Reading a nanobody interface on ribosomal protein bS20

The surface covered by this nanobody consisted of two helix ends and the loops that follow them, a patch rich in alanine and dotted with charged side chains. It belonged to the small ribosomal subunit protein bS20 from Lentisphaerota.

Target sequence: MAEKKKVLVRKSAVKTHKQSEKARVRHKSRRNTISTMEKKLRAAVEAGDKNSAAELLKTQYAALDKAVKSGTFHKNKADRKKSRLASLVNSAAKKAEAPAS

Starting nanobody: DVQLVESGGGLVQAGGSLRLSCAASGFTFSDYSYYWGRQAPGKGREWVSGISRRYSVTAYASSVKGRFTISRDNAKNTLYLQMNNLKPEDTALYYCAKVDFSDDITAYWGQGTQVTVSS

Predicted starting complex, target first:
């Protein structure tokens, strides 16, 4: 069955380096996407757009979950980001109902 | 002292236009986001429009989208609401608010300016 060299170390260092660099670029791209989505969510919350904020929060949760599955974020980091963003959305809804004078 | 002073309200015929102003003092205007809200007699307050602190993202209630435009002039410390194609159902007391998202979300509302749209 093994007709050729059977040692795992026969992979070239150049190919291993290229694969490591490719993975690092993928992780950076995912972090940048999540950061951009967060900026959009915060701007929607600041503008008072409850419907857009709810939709963007849903999308943010999905992106954070995928980032955990892919190894881009630890679960604790993703859970902390989710919690802070949900709190922001809920608090903004309350403050938009400020009392009449 | 923080102050928000709304102006530009009045009596206008249906189909007409008004531009509301909200003059701000006592704080750094560019550090906040702003809302316009309105309250018709016997009804609760309705959020009308908002503008974010950064990137000038705007949002509108569906009842006014396409007719109203929120804007801000940081150099003049003034928030505006351009209201076009006004309808009798737009009759309300219109308020501006300064909204702070830095730590705990807080809002400071002005006293309001009356808009009355006659048929």

Every structure here was predicted and every binding outcome inferred from those predictions, with nothing measured. Residues are numbered sequentially along each chain, not by an antibody scheme. All edits were in the binder, and each mutant was compared with the parent, meaning the best design up to that point.

Given Y35→F + S52→G + I105→R, the model expected greatly diminished binding. In the parent, Y35 of CDR1 lay against target A47, G48 and A96, S52 of CDR2 against target A43, and I105 of CDR3 against target S91, A92 and K95. The mutant had no reliable pose from which to read new contacts. An arginine beside that lysine may have been repelled.

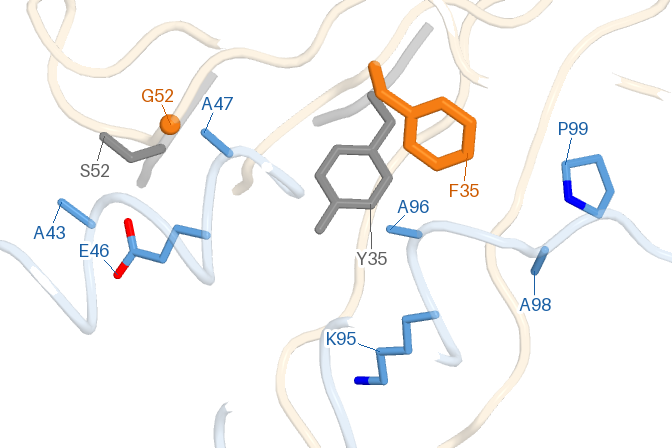
Y35→F and S52→G near target A43, A47 and A96, with old side chains gray, new ones orange and target residues blue. The close-ups each come from a single predicted structure, whose polar contacts are dashed; the text counts only contacts that most of the models share.

The binder with S33→N + Y55→E was predicted to underperform the parent badly. S33 in CDR1 had hydrogen-bonded to the backbone of target E46, while Y55 in CDR2 had only grazed target K39. No dependable complex emerged, perhaps because the longer asparagine could not reproduce serine's bond.

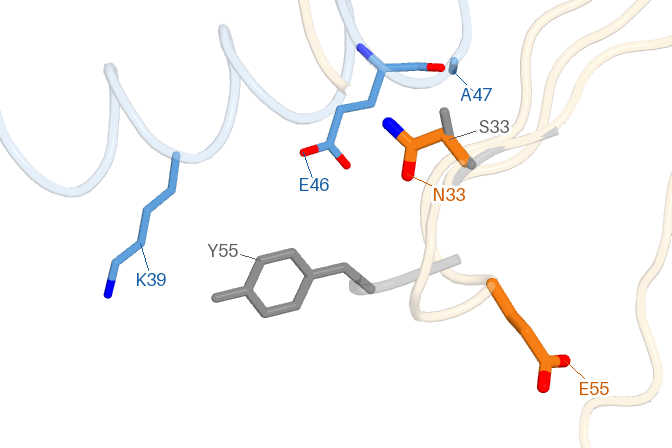
S33→N and Y55→E, overlaid on the parent's pose, beside target K39, E46 and A47.

Following S52→D + R54→S + F101→Y, the modelled complex was much less stable, and its geometry was uncertain. F101 in CDR3 had rested on target V45, E46 and A92, and R54 in CDR2 had brushed E46. Adding an acid and removing a base near that glutamate plausibly hurt, as might the tyrosine hydroxyl.

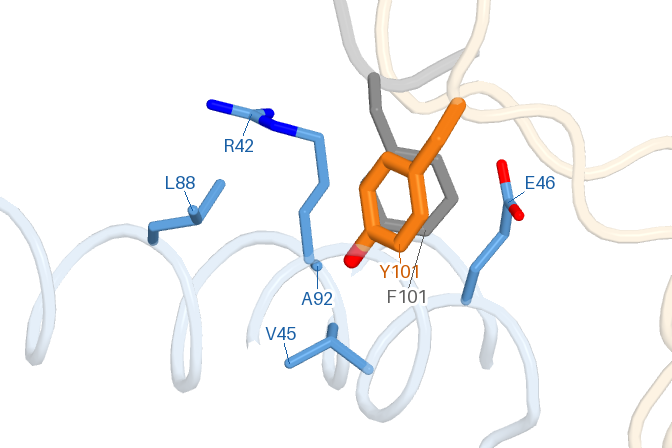
F101→Y among target V45, E46, L88 and A92.

The predicted outcome of Y35→L + G50→I for engagement of the target was a large loss, with no trustworthy pose. Leucine removed the ring that had covered target A47 and G48. G50 in CDR2 had just reached target A47, and there may have been no room for a branched side chain.

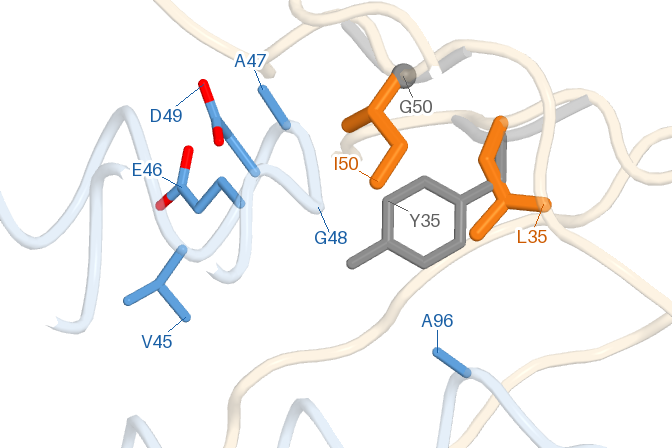
Y35→L and G50→I, placed on the parent's pose, near target A47, G48 and A96.

Here is what S52→H + F101→W did to this binder: it sharply lowered predicted affinity. Both edits enlarged a contacting side chain, one facing target A43 and the other target V45, E46 and A92. Crowding was a reasonable guess, although the mutant could not be placed well enough to confirm it.

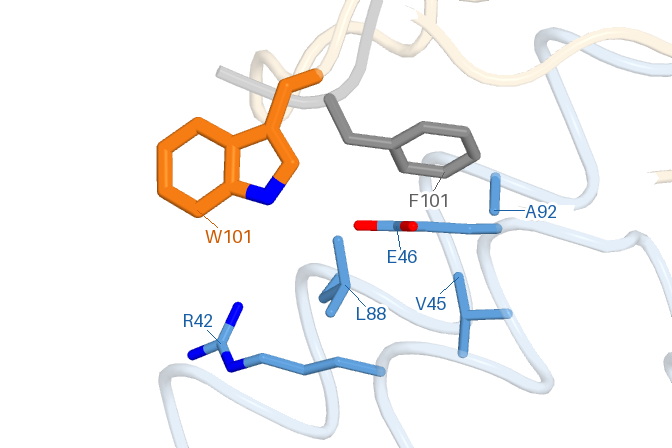
F101→W, overlaid on the parent's pose, beside target V45, E46 and A92.

With Y35→I + A59→L + T106→I, computed binding deteriorated severely, leaving no settled pose. A59 in CDR2 had fitted against target A47 and D49, and T106 in CDR3 had skimmed target K95. Losing the ring at binder position 35 or adding bulk at 59 could each have spoiled the fit.

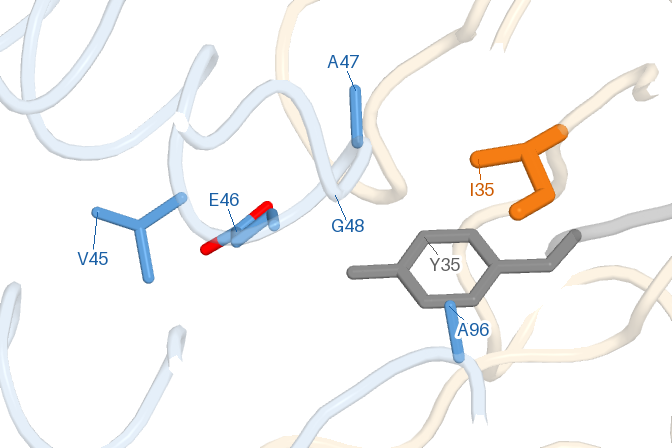
Y35→I near target A47, G48 and A96.

Given G50→S + Y55→F + I105→L, the model expected far weaker binding and found no convincing arrangement. Of these residues, only I105 had made substantial contact, along target S91, A92 and K95. All the edits were chemically mild, and the old contacts did not explain so large a loss.

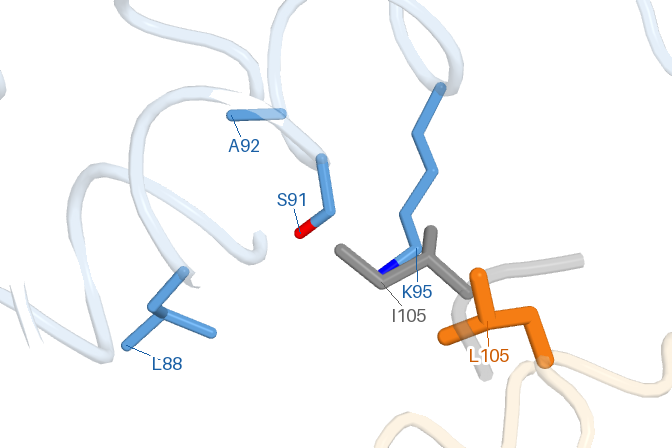
I105→L beside target L88, S91, A92 and K95.

The binder with S52→R + F101→N fell far short of the parent in predicted binding, and its placement was unresolved. A long cation replaced the small serine at target A43, and a polar amide replaced the ring on target V45 and A92. Crowding, lost hydrophobic contact or both may have been responsible.

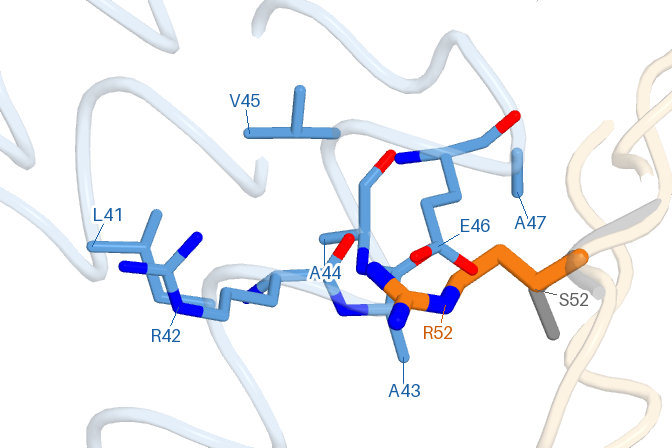
S52→R, set on the parent's pose, near target R42, A43 and E46.

Following S30→D + R53→L + S56→G, the complex was predicted to be much more stable. Binder positions 30 in CDR1 and 56 in CDR2 made no lasting contact before or after. R53 in CDR2 had held target E46 through a salt bridge and a backbone hydrogen bond, and leucine kept neither.

The gains appeared elsewhere. Binder Y35 now hydrogen-bonded to the backbone of target E46 and G48, and framework W47 to that of target A47. Binder R54 formed a salt bridge with target E46, and Y55 lay along the same target helix. Packing was lost between binder S33, Y35 and S52 and target E46, A96 and A43, respectively. The interface seemed to have resettled, though no single edit could be credited. All three were carried into the new parent.

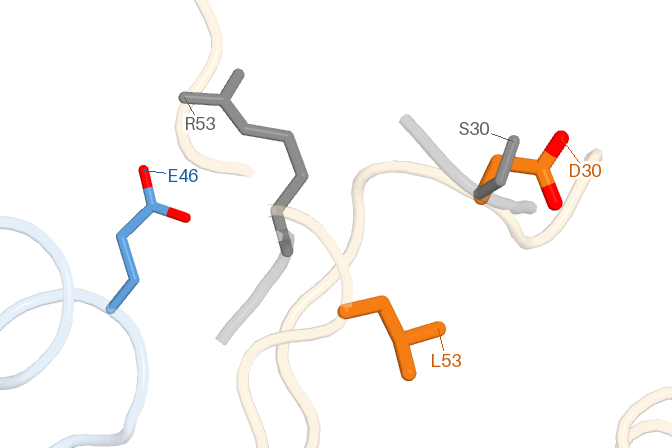
R53→L and S30→D, shown with target E46.

For G50→L + R54→Y + D104→Y, the predicted outcome was a heavy loss of engagement. Binder R54 had paired with target E46, and D104 in CDR3 with target K95. Neutral tyrosines could form neither salt bridge, and leucine added bulk near target A47. Any of these might explain why no credible pose remained.

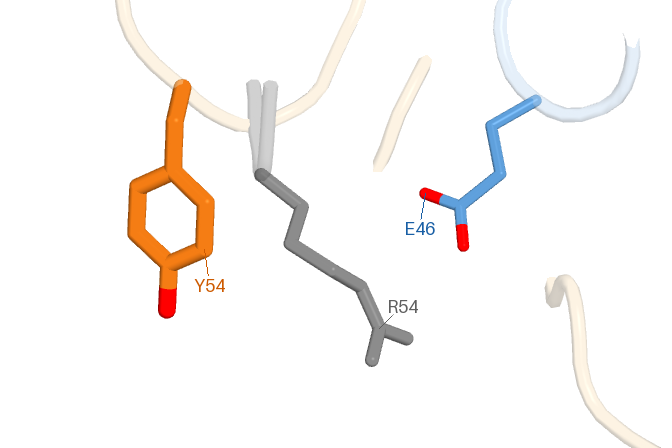
R54→Y, overlaid on the parent's pose, next to target E46.

What Y55→S + F101→R did was lower predicted affinity steeply, leaving the binding mode undefined. Y55 had stretched across target K39, R42, A43 and E46, and F101 had covered target V45, E46 and A92. Removing both rings probably stripped away much of the packing surface.

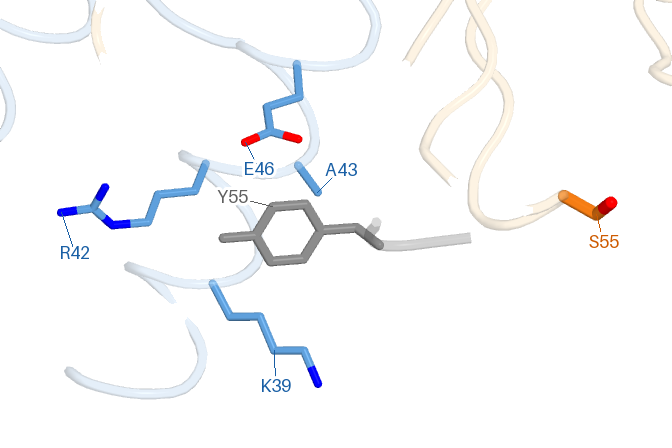
Y55→S, placed on the parent's pose, beside target K39, R42, A43 and E46.

With Y35→W + R54→K + I105→M, computed binding held about steady. Tryptophan still offered a ring and a hydrogen-bond donor, now bonding to the backbone of target E46 and A47. Methionine kept isoleucine's packing and added a backbone hydrogen bond to target K95. Lysine scarcely reached target E46, and the salt bridges from binder positions 54 and 104 disappeared. New hydrogen bonds from binder S33 to target E46 and binder R45 to target A98 may have compensated. The parent was retained.

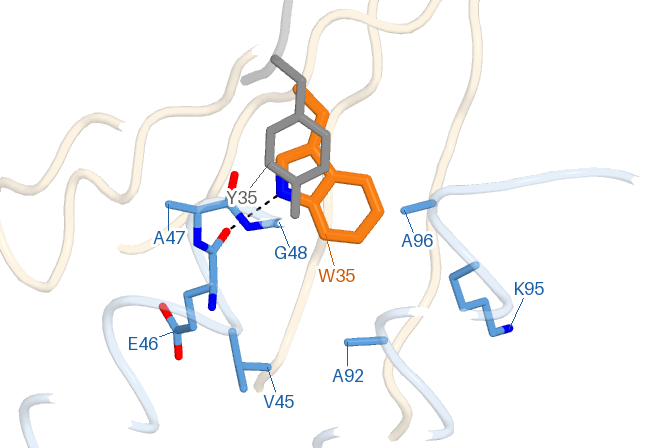
Y35→W among target E46, A47, G48, K95 and A96.

Given D31→H + D103→Y, the model expected improved binding. Neither position, in CDR1 and CDR3 respectively, touched the target consistently before or after, and binder S52 lost a hydrogen bond to target E46. The contacts therefore did not explain the gain. Both edits were carried forward, making this mutant the parent.

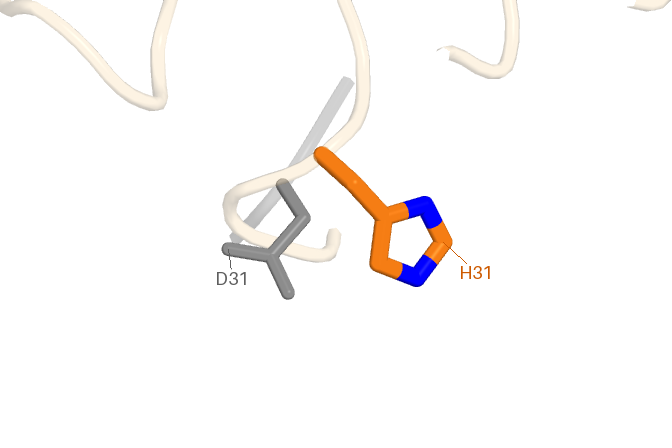
D31→H, with no target residue close enough to be drawn.

The binder with R54→K + Y55→R was predicted to underperform the parent by a wide margin and could not be positioned reliably. R54 had bridged to target E46, but lysine had been tolerated there alongside other edits. Suspicion thus leaned toward Y55→R, which exchanged a well-packed ring for a positive charge near target K39 and R42.

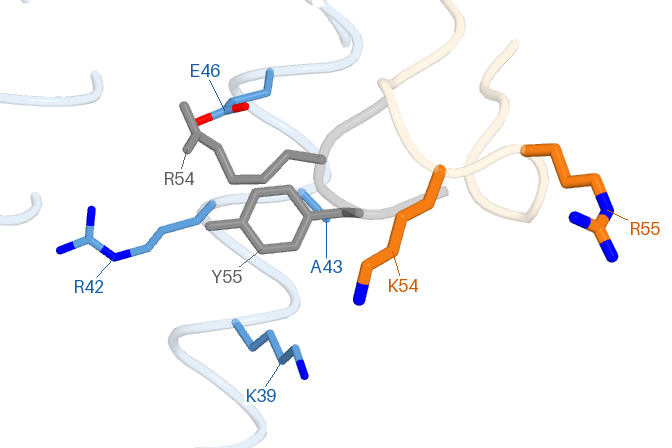
Y55→R and R54→K, overlaid on the parent's pose, near target K39, R42 and E46.

Following S52→G + F101→R, the modelled complex was far less stable and lacked a clear geometry. S52 had nestled against target E46 and A47, and F101 against target V45 and E46. Glycine removed a side chain and may have loosened CDR2, while arginine probably suited the valine poorly.

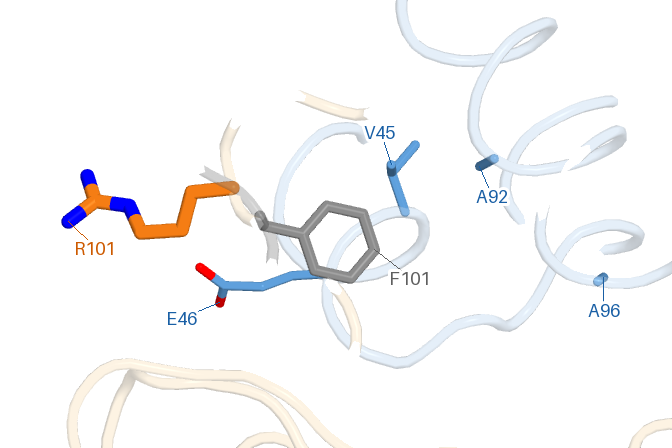
F101→R beside target V45, E46, A92 and A96.

The computed outcome of G56→E + V57→T was a large loss of engagement, with no secure pose. In CDR2, V57 had leaned on target A43, and threonine would have made that contact more polar. G56 had no steady partner, so any harm from glutamate may have come through loop shape or charge.

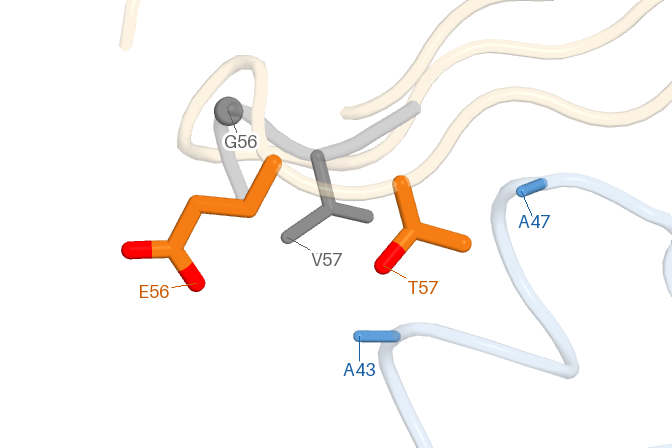
V57→T and G56→E, set on the parent's pose, near target A43 and A47.

The best design overall carried S30→D + D31→H + R53→L + S56→G + D103→Y. It was predicted to bind far better than the start, with a confidently modelled interface, although none of its edited residues made steady target contact.

Final sequence: DVQLVESGGGLVQAGGSLRLSCAASGFTFDHYSYYWGRQAPGKGREWVSGISLRYGVTAYASSVKGRFTISRDNAKNTLYLQMNNLKPEDTALYYCAKVDFSYDITAYWGQGTQVTVSS

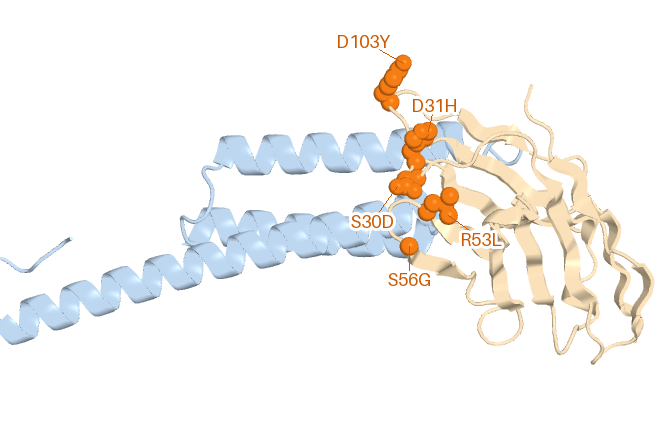
The whole final complex, with the target pale blue, the binder pale orange and side chains that differ from the start as orange spheres.

The predictions favored a binder that hydrogen-bonded to the exposed backbone of target E46, A47 and G48, using S33, Y35 and W47. Binder position 35 appeared to want an aromatic donor, either tyrosine or, in the one combination tried, tryptophan. Around this core, the favored binder had arginine at 54 for target E46, tyrosine at 55 along the helix, phenylalanine at 101 on target V45, and nonpolar side chains at 57 and 105 for target A43 and A92. Binder V99, A107 and W109 completed the cover over target A96, A98 and P99.

The predictions disfavored mutants that enlarged the small binder residues at 33, 50, 52 or 59, replaced Y55 or F101, or removed the donor at 35. Because edits always came in groups, these preferences remained inferences. The predicted gains came from keeping the central contact residues and editing the loop positions beside them.